# Reading the interface of a minibinder for signal peptidase I

Our target was signal peptidase I from Paenibacillus.

Target sequence: MRRFILFFLIVVMLSACNEKTNYQEFIVMGPSMEPTFKDGQIIKVDETYYDTNEIKRNDLIYFYNKQNNLKYVKRILGLPNEEINIMKDSILIEGVEILLPVKIIDNPYVGKYKTGLNEYFVIGDNYSDSLDSRMGGPIEKEQIIGKVIE

Starting binder sequence: SKYLEERLKILKKELFLYYIPKYPFLKKYEEKVEEMLKNPEKYSNKDALEIEIILINFPRIYKEDPEWLKKKIKELKEMEKNGKLVRAR

Every structure and binding outcome here was computed, and none was measured.

## The target's Met29 and the binder's C-terminal strand

We began with p.Ile56Glu in the binder's third helix, where isoleucine rested against the target's Met29. So, the variant versus its parent, the best design so far: the variant was predicted to bind tighter, and it became the new parent. Glutamate only grazed target Met29, Gly30 and Pro31, so perhaps this partly exposed spot suited a polar side chain.

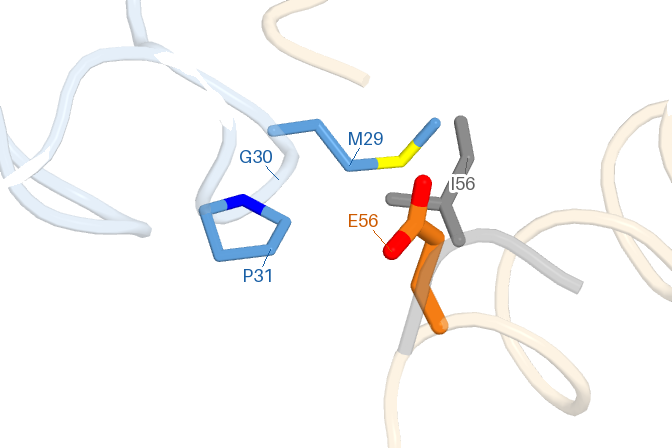
Here is p.Ile56Glu, old side chain gray and new orange, with target Met29, Gly30 and Pro31 in blue. In every panel, a dashed line is a polar contact in that particular model; the text goes by what most predictions agree on, which may be fewer bonds.

Round two, p.Leu85Asn, changed a strand leucine that also lay against target Met29. According to the prediction, the variant bound far worse than the parent. It could not be placed reliably, and my inference is that a polar amide made a poor partner for greasy methionine.

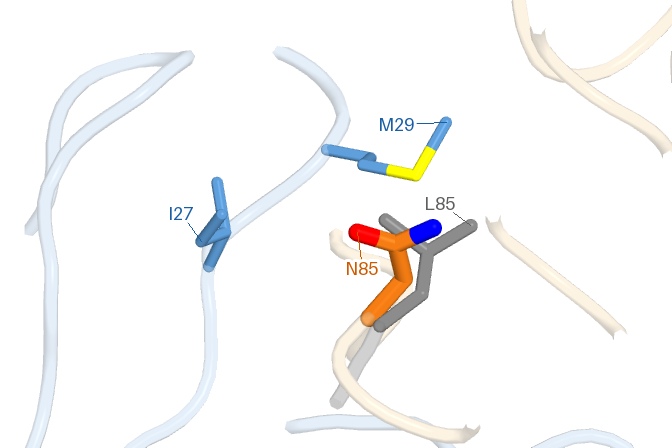
We see p.Leu85Asn beside target Ile27 and Met29.

Next came p.Gly83Val, at a loop glycine that just brushed target Phe26. The substitution hurt predicted binding badly and left no trustworthy pose. Glycine allows backbone angles that valine resists, and the approach to the strand may have needed them.

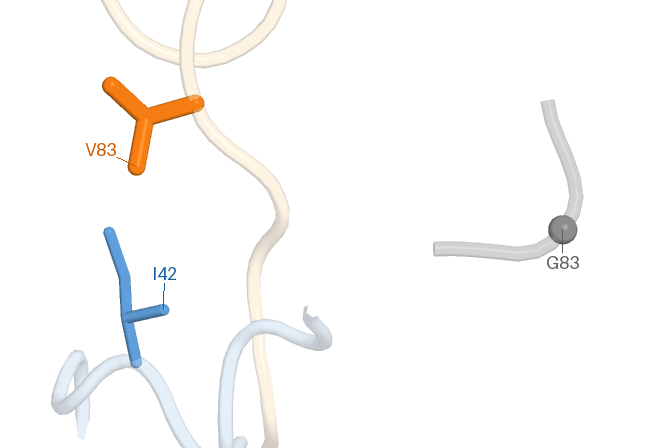
The p.Gly83Val variant is laid onto the parent's pose, near target Ile42.

Round four was p.Arg89Glu, at the binder's last residue, whose backbone hydrogen-bonded to target Ser32, Lys74 and Leu131. Taken on its own, it appeared to disfavor modelled binding strongly. No dependable pose emerged. Those backbone bonds don't explain a side-chain preference, though arginine's charge or reach may have mattered.

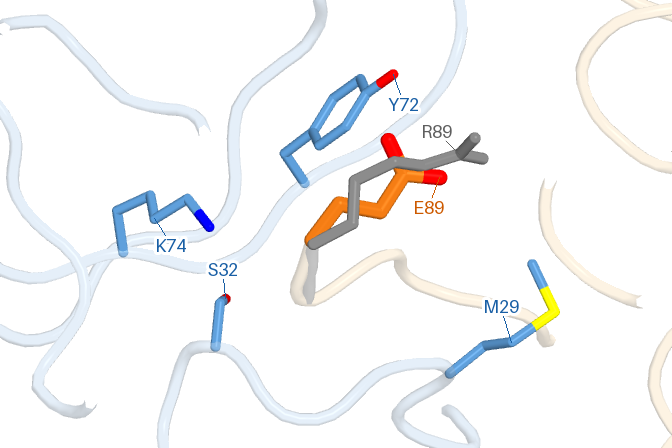
This is p.Arg89Glu among target Met29, Ser32, Tyr72 and Lys74.

## The binder's first helix and the middle of its strand

In round five, p.Tyr18Arg replaced a first-helix tyrosine that touched target Asp129 and Leu131 and hydrogen-bonded to the aspartate. It greatly weakened predicted binding, and the binder's placement became uncertain. Arginine can pair with aspartate, but it probably could not replace a ring lying against leucine.

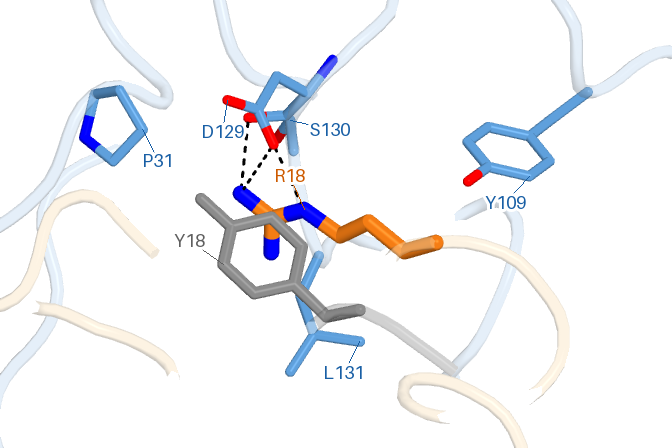
Target Tyr109, Asp129, Ser130 and Leu131 appear around p.Tyr18Arg.

Round six, p.Tyr3Asn, altered a tyrosine that leaned on target Asn68 and Asn69. Against the parent, the variant was predicted to bind far more weakly. Asparagine held no lasting contact, although binder Arg60 gained a salt bridge to target Glu34. The lost packing may have counted in this particular parent, but it hardly explains so large a drop.

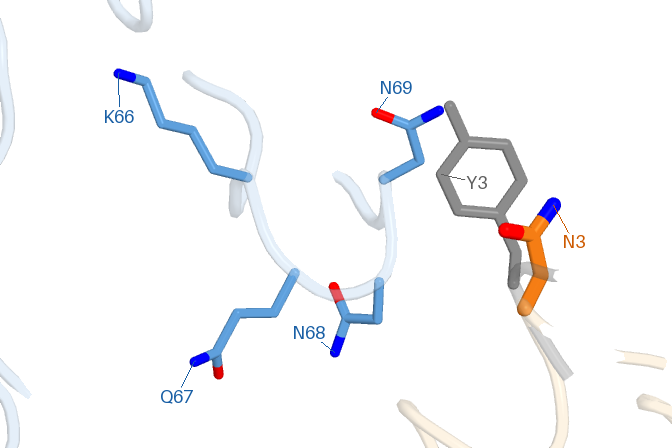
Here is p.Tyr3Asn with target Lys66 through Asn69.

Then we had p.Val86Phe. This valine sat among target Phe26, Val28, Ile43, Tyr62, Lys71, Tyr72 and Val73, its backbone paired with Ile27 and Met29. The prediction had the variant binding far worse, without a credible pose. A pocket that fitted valine likely had no room for a phenyl ring.

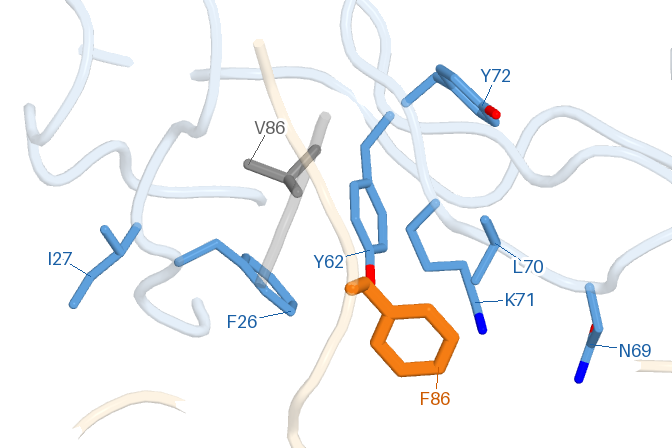
The p.Val86Phe variant is overlaid on the parent's pose, by target Phe26, Tyr62 and Tyr72.

Round eight combined p.Lys22His + p.Met79Val. The lysine had formed a salt bridge with target Asp129, and the methionine had touched target Ile27. When evaluated, the pair hurt computed binding. Valine kept the Ile27 contact, while histidine found no stable partner. I suspect the lost salt bridge, but the two substitutions were never separated.

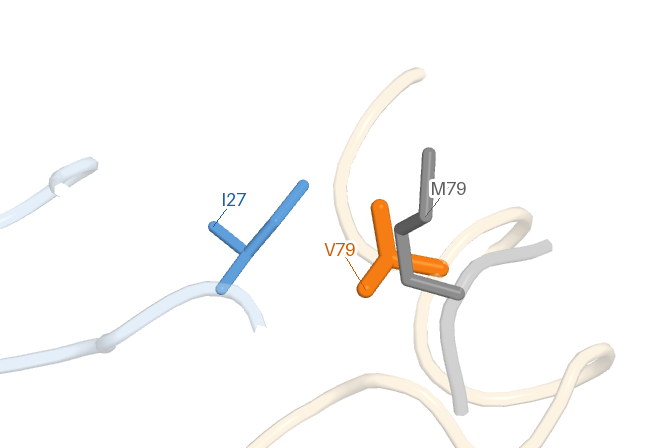
We see p.Met79Val next to target Ile27.

Round nine, p.Tyr18Ala, returned to the ring that lay on target Asp129 and Leu131. By itself, it appeared to disfavor predicted binding, so the parent still carried only p.Ile56Glu. Alanine scarcely reached Leu131 and lost the hydrogen bond, suggesting that this site needed a larger side chain.

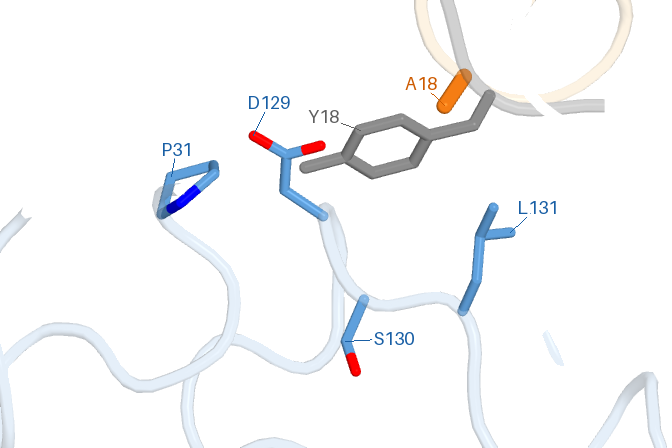
This is p.Tyr18Ala near target Asp129, Ser130 and Leu131.

## Around the target's Asn68 and Ser32 loops

Round ten brought p.Ile10Leu, where isoleucine met target Gln67 and Asn68. It strengthened modelled binding and was carried forward. Leucine kept only Gln67. Elsewhere some contacts went, while binder Asn57 reached target Met29 and binder Arg89 gained packing and a hydrogen bond with target Tyr72. Leucine suits helices better than isoleucine does, which may have helped seat the binder.

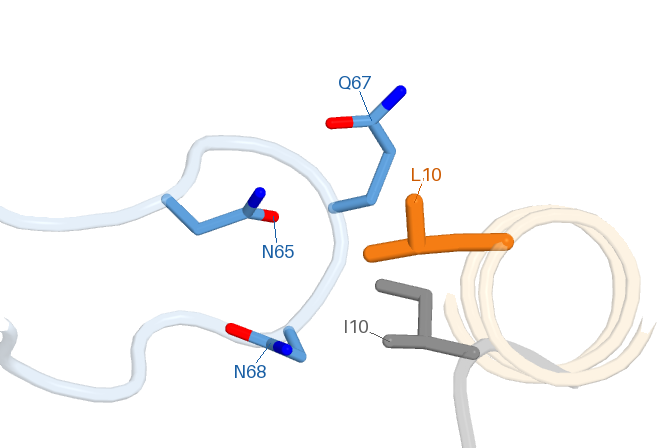
Target Asn65, Gln67 and Asn68 accompany p.Ile10Leu.

Round eleven, p.Arg7Glu, reversed the charge of a residue resting on target Asn68. Compared with the parent, the variant was expected to bind much more weakly. Glutamate hydrogen-bonded to Asn68, but binder Leu10 left target Gln67, and binder Glu56 and Asn57 left target Met29. Despite other gains, the binder may have shifted into a poorer fit.

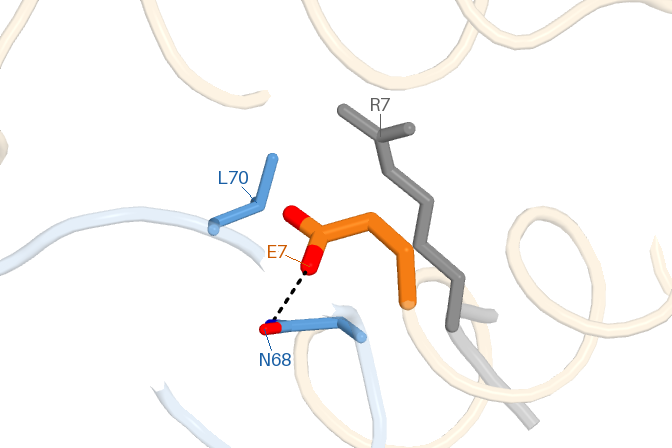
Here is p.Arg7Glu by target Asn68 and Leu70, with the parent laid onto the new pose.

Next was p.Ala88Tyr. The alanine nestled against target Met33, its backbone bonded to target Met29 and Ser32. According to the prediction, this variant bound far worse, with no convincing placement. Signal peptidases favor small residues just before the cleavage site, and tyrosine plausibly overfilled a similarly tight space here.

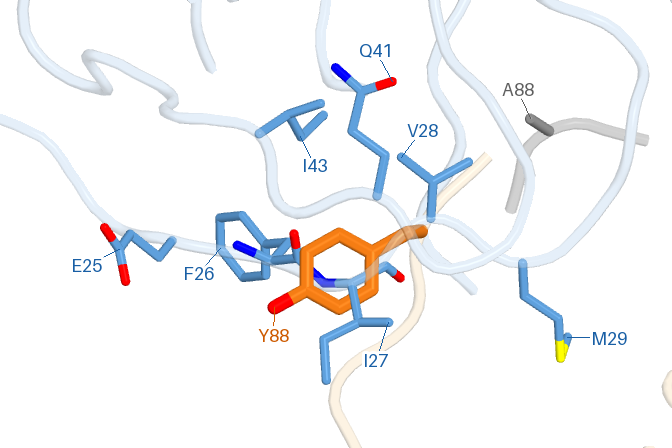
The p.Ala88Tyr variant is set onto the parent's pose, near target Phe26, Val28, Met29 and Ile43.

In round thirteen, p.Glu52Lys changed a third-helix glutamate that only skimmed target Asn68 and Leu70. It hurt computed binding severely and left the pose unresolved. Such light contacts don't account for that, although the charge reversal might.

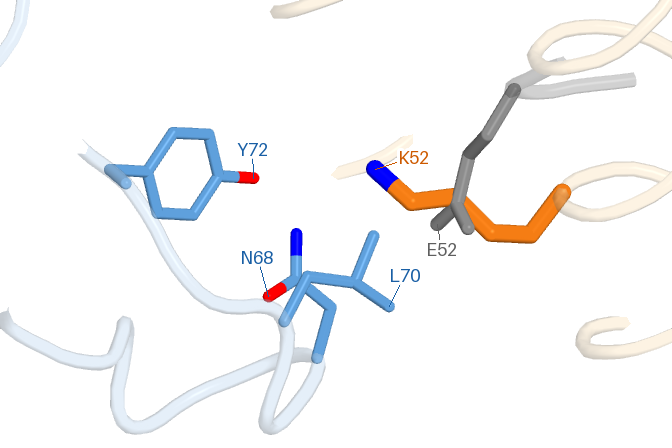
The p.Glu52Lys variant is superposed on the parent's pose, beside target Asn68, Leu70 and Tyr72.

Round fourteen paired p.Tyr3Glu + p.Lys46Ser. By then the tyrosine merely brushed target Gln67, and the lysine had no regular target partner. Together, they appeared to favor predicted binding, and both were kept. Neither new residue held on to the target, but binder Glu6, Arg7 and Leu10 picked up target Gln67, Leu70 and Asn68, respectively, as some packing on target Met29 went. The benefit was presumably indirect, and I can't credit either substitution alone.

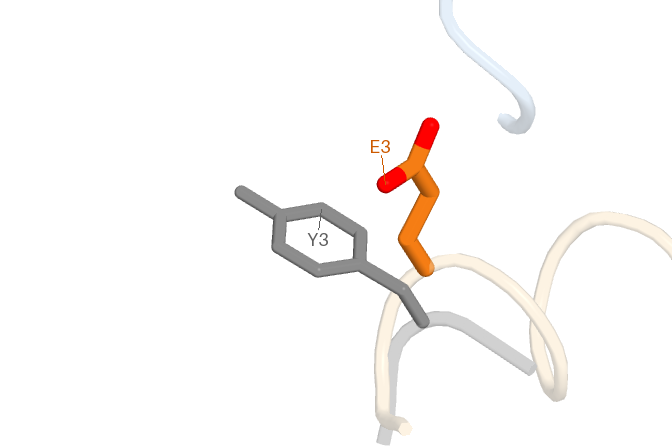
We see p.Tyr3Glu with the parent laid onto the new pose and no target residue close enough to draw.

## The ends of the strand and the flanking helices

Round fifteen was p.Leu10Ile + p.Arg89Tyr. Leucine touched target Gln67 and Asn68, while arginine lay on target Tyr72 and made its backbone bonds. The pair sharply weakened modelled binding. Those contacts survived and tyrosine added target Met29, but binder Ala88 lost target Met33 and binder Tyr19 lost target Leu131. Either substitution could have contributed, since earlier rounds favored both leucine and arginine.

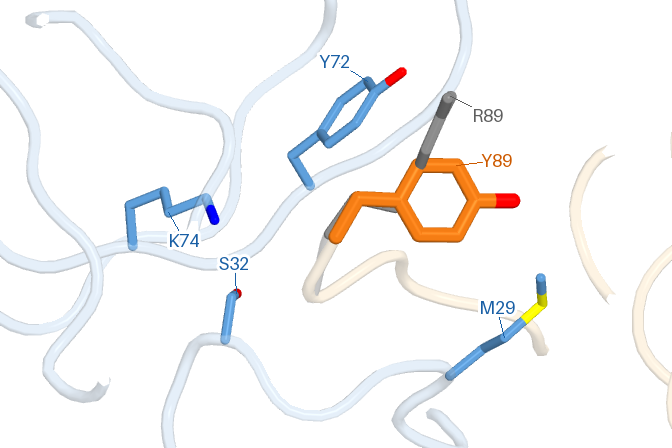
This is p.Arg89Tyr with target Met29, Ser32, Tyr72 and Lys74.

Round sixteen, p.Lys84Glu, concerned a loop residue whose backbone paired with target Ile27. Set against the parent, the variant was predicted to bind tighter, and it took over as parent. The backbone bond stayed, binder Glu56 and Asn57 regained target Met29, and binder Arg60 formed a salt bridge with target Asp39. Glutamate added no contact itself, so it probably acted indirectly.

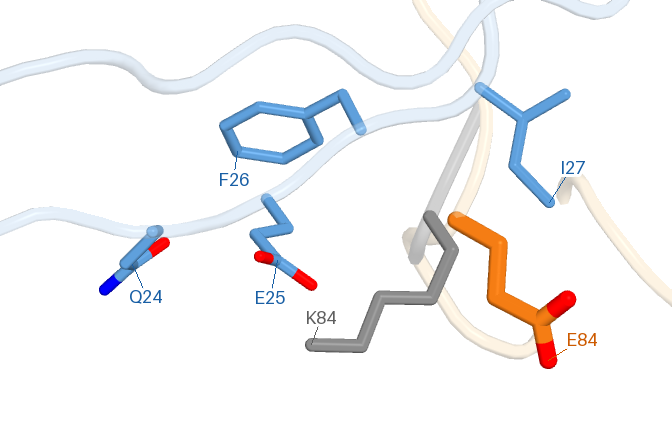
Target Gln24 through Ile27 run alongside p.Lys84Glu.

Round seventeen repeated p.Glu52Lys on this newer parent, where the glutamate still only grazed target Asn68 and Leu70. The prediction had it binding worse. This time lysine lay against Leu70 and hydrogen-bonded to target Tyr72, while binder Arg89 lost its packing on target Tyr72 and Leu131. In both attempts, the added positive charge may have disturbed the binder's arginine-bearing tail.

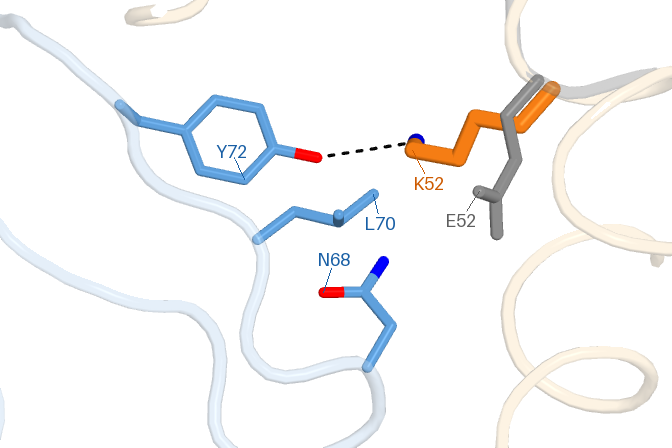
Here is p.Glu52Lys with target Asn68, Leu70 and Tyr72.

Round eighteen, p.Asn57Phe, replaced an asparagine lying against target Met29. On evaluation, it hurt predicted binding greatly. The ring touched target Met29, Gly30 and Asp39, but binder Arg60 lost its salt bridge to that aspartate. Crowding a charged group with a nonpolar ring likely cost more than the packing returned.

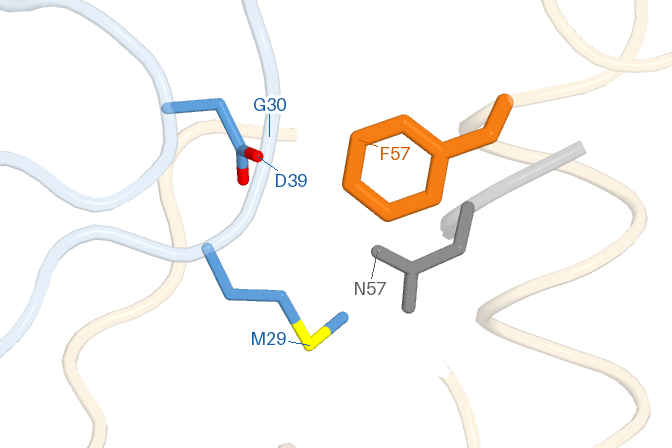
We see p.Asn57Phe by target Met29, Gly30 and Asp39.

In round nineteen, p.Tyr18Ile replaced a ring that now touched target Tyr109, Ser130 and Leu131 and hydrogen-bonded to the Ser130 backbone. Taken alone, it appeared to disfavor computed binding. Isoleucine kept only Leu131, which binder Glu14 and Tyr19 no longer reached. With arginine and alanine also disfavored, I infer that the site wanted tyrosine's broad ring, and perhaps its hydroxyl.

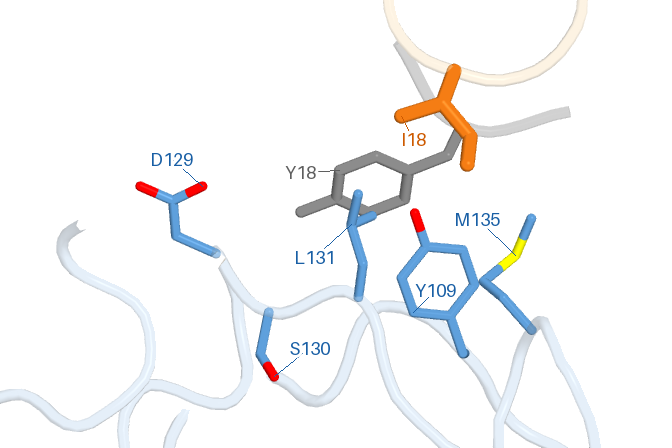
This is p.Tyr18Ile among target Tyr109, Ser130, Leu131 and Met135.

## The whole interface

The best design came from round sixteen and was predicted to bind far better than the start. It carried p.Tyr3Glu + p.Ile10Leu + p.Lys46Ser + p.Ile56Glu + p.Lys84Glu.

Final binder sequence: SKELEERLKLLKKELFLYYIPKYPFLKKYEEKVEEMLKNPEKYSNSDALEIEIILENFPRIYKEDPEWLKKKIKELKEMEKNGELVRAR

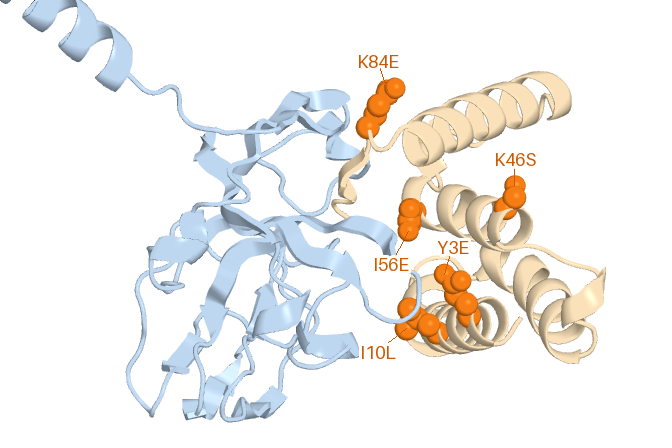
The final complex has the target pale blue, the binder pale orange, and side chains changed from the start as orange spheres.

So what did this target want? The predictions favored a binder strand held by backbone hydrogen bonds, with flexible Gly83 leading in, nonpolar Leu85 on the target's Met29, compact Val86 and Ala88 in the pockets, and Arg89 at the end. On the binder's first helix, they favored Arg7, Leu10 and aromatic Tyr18, and probably Lys22 opposite the target's Asp129. At the edges, they preferred glutamate at binder positions 52, 56 and 84.

They argued against bulky rings at binder positions 57, 86 and 88, and against charge reversals at 7, 52 and 89. A new contact was no guarantee of better predicted binding, particularly when neighboring residues lost theirs.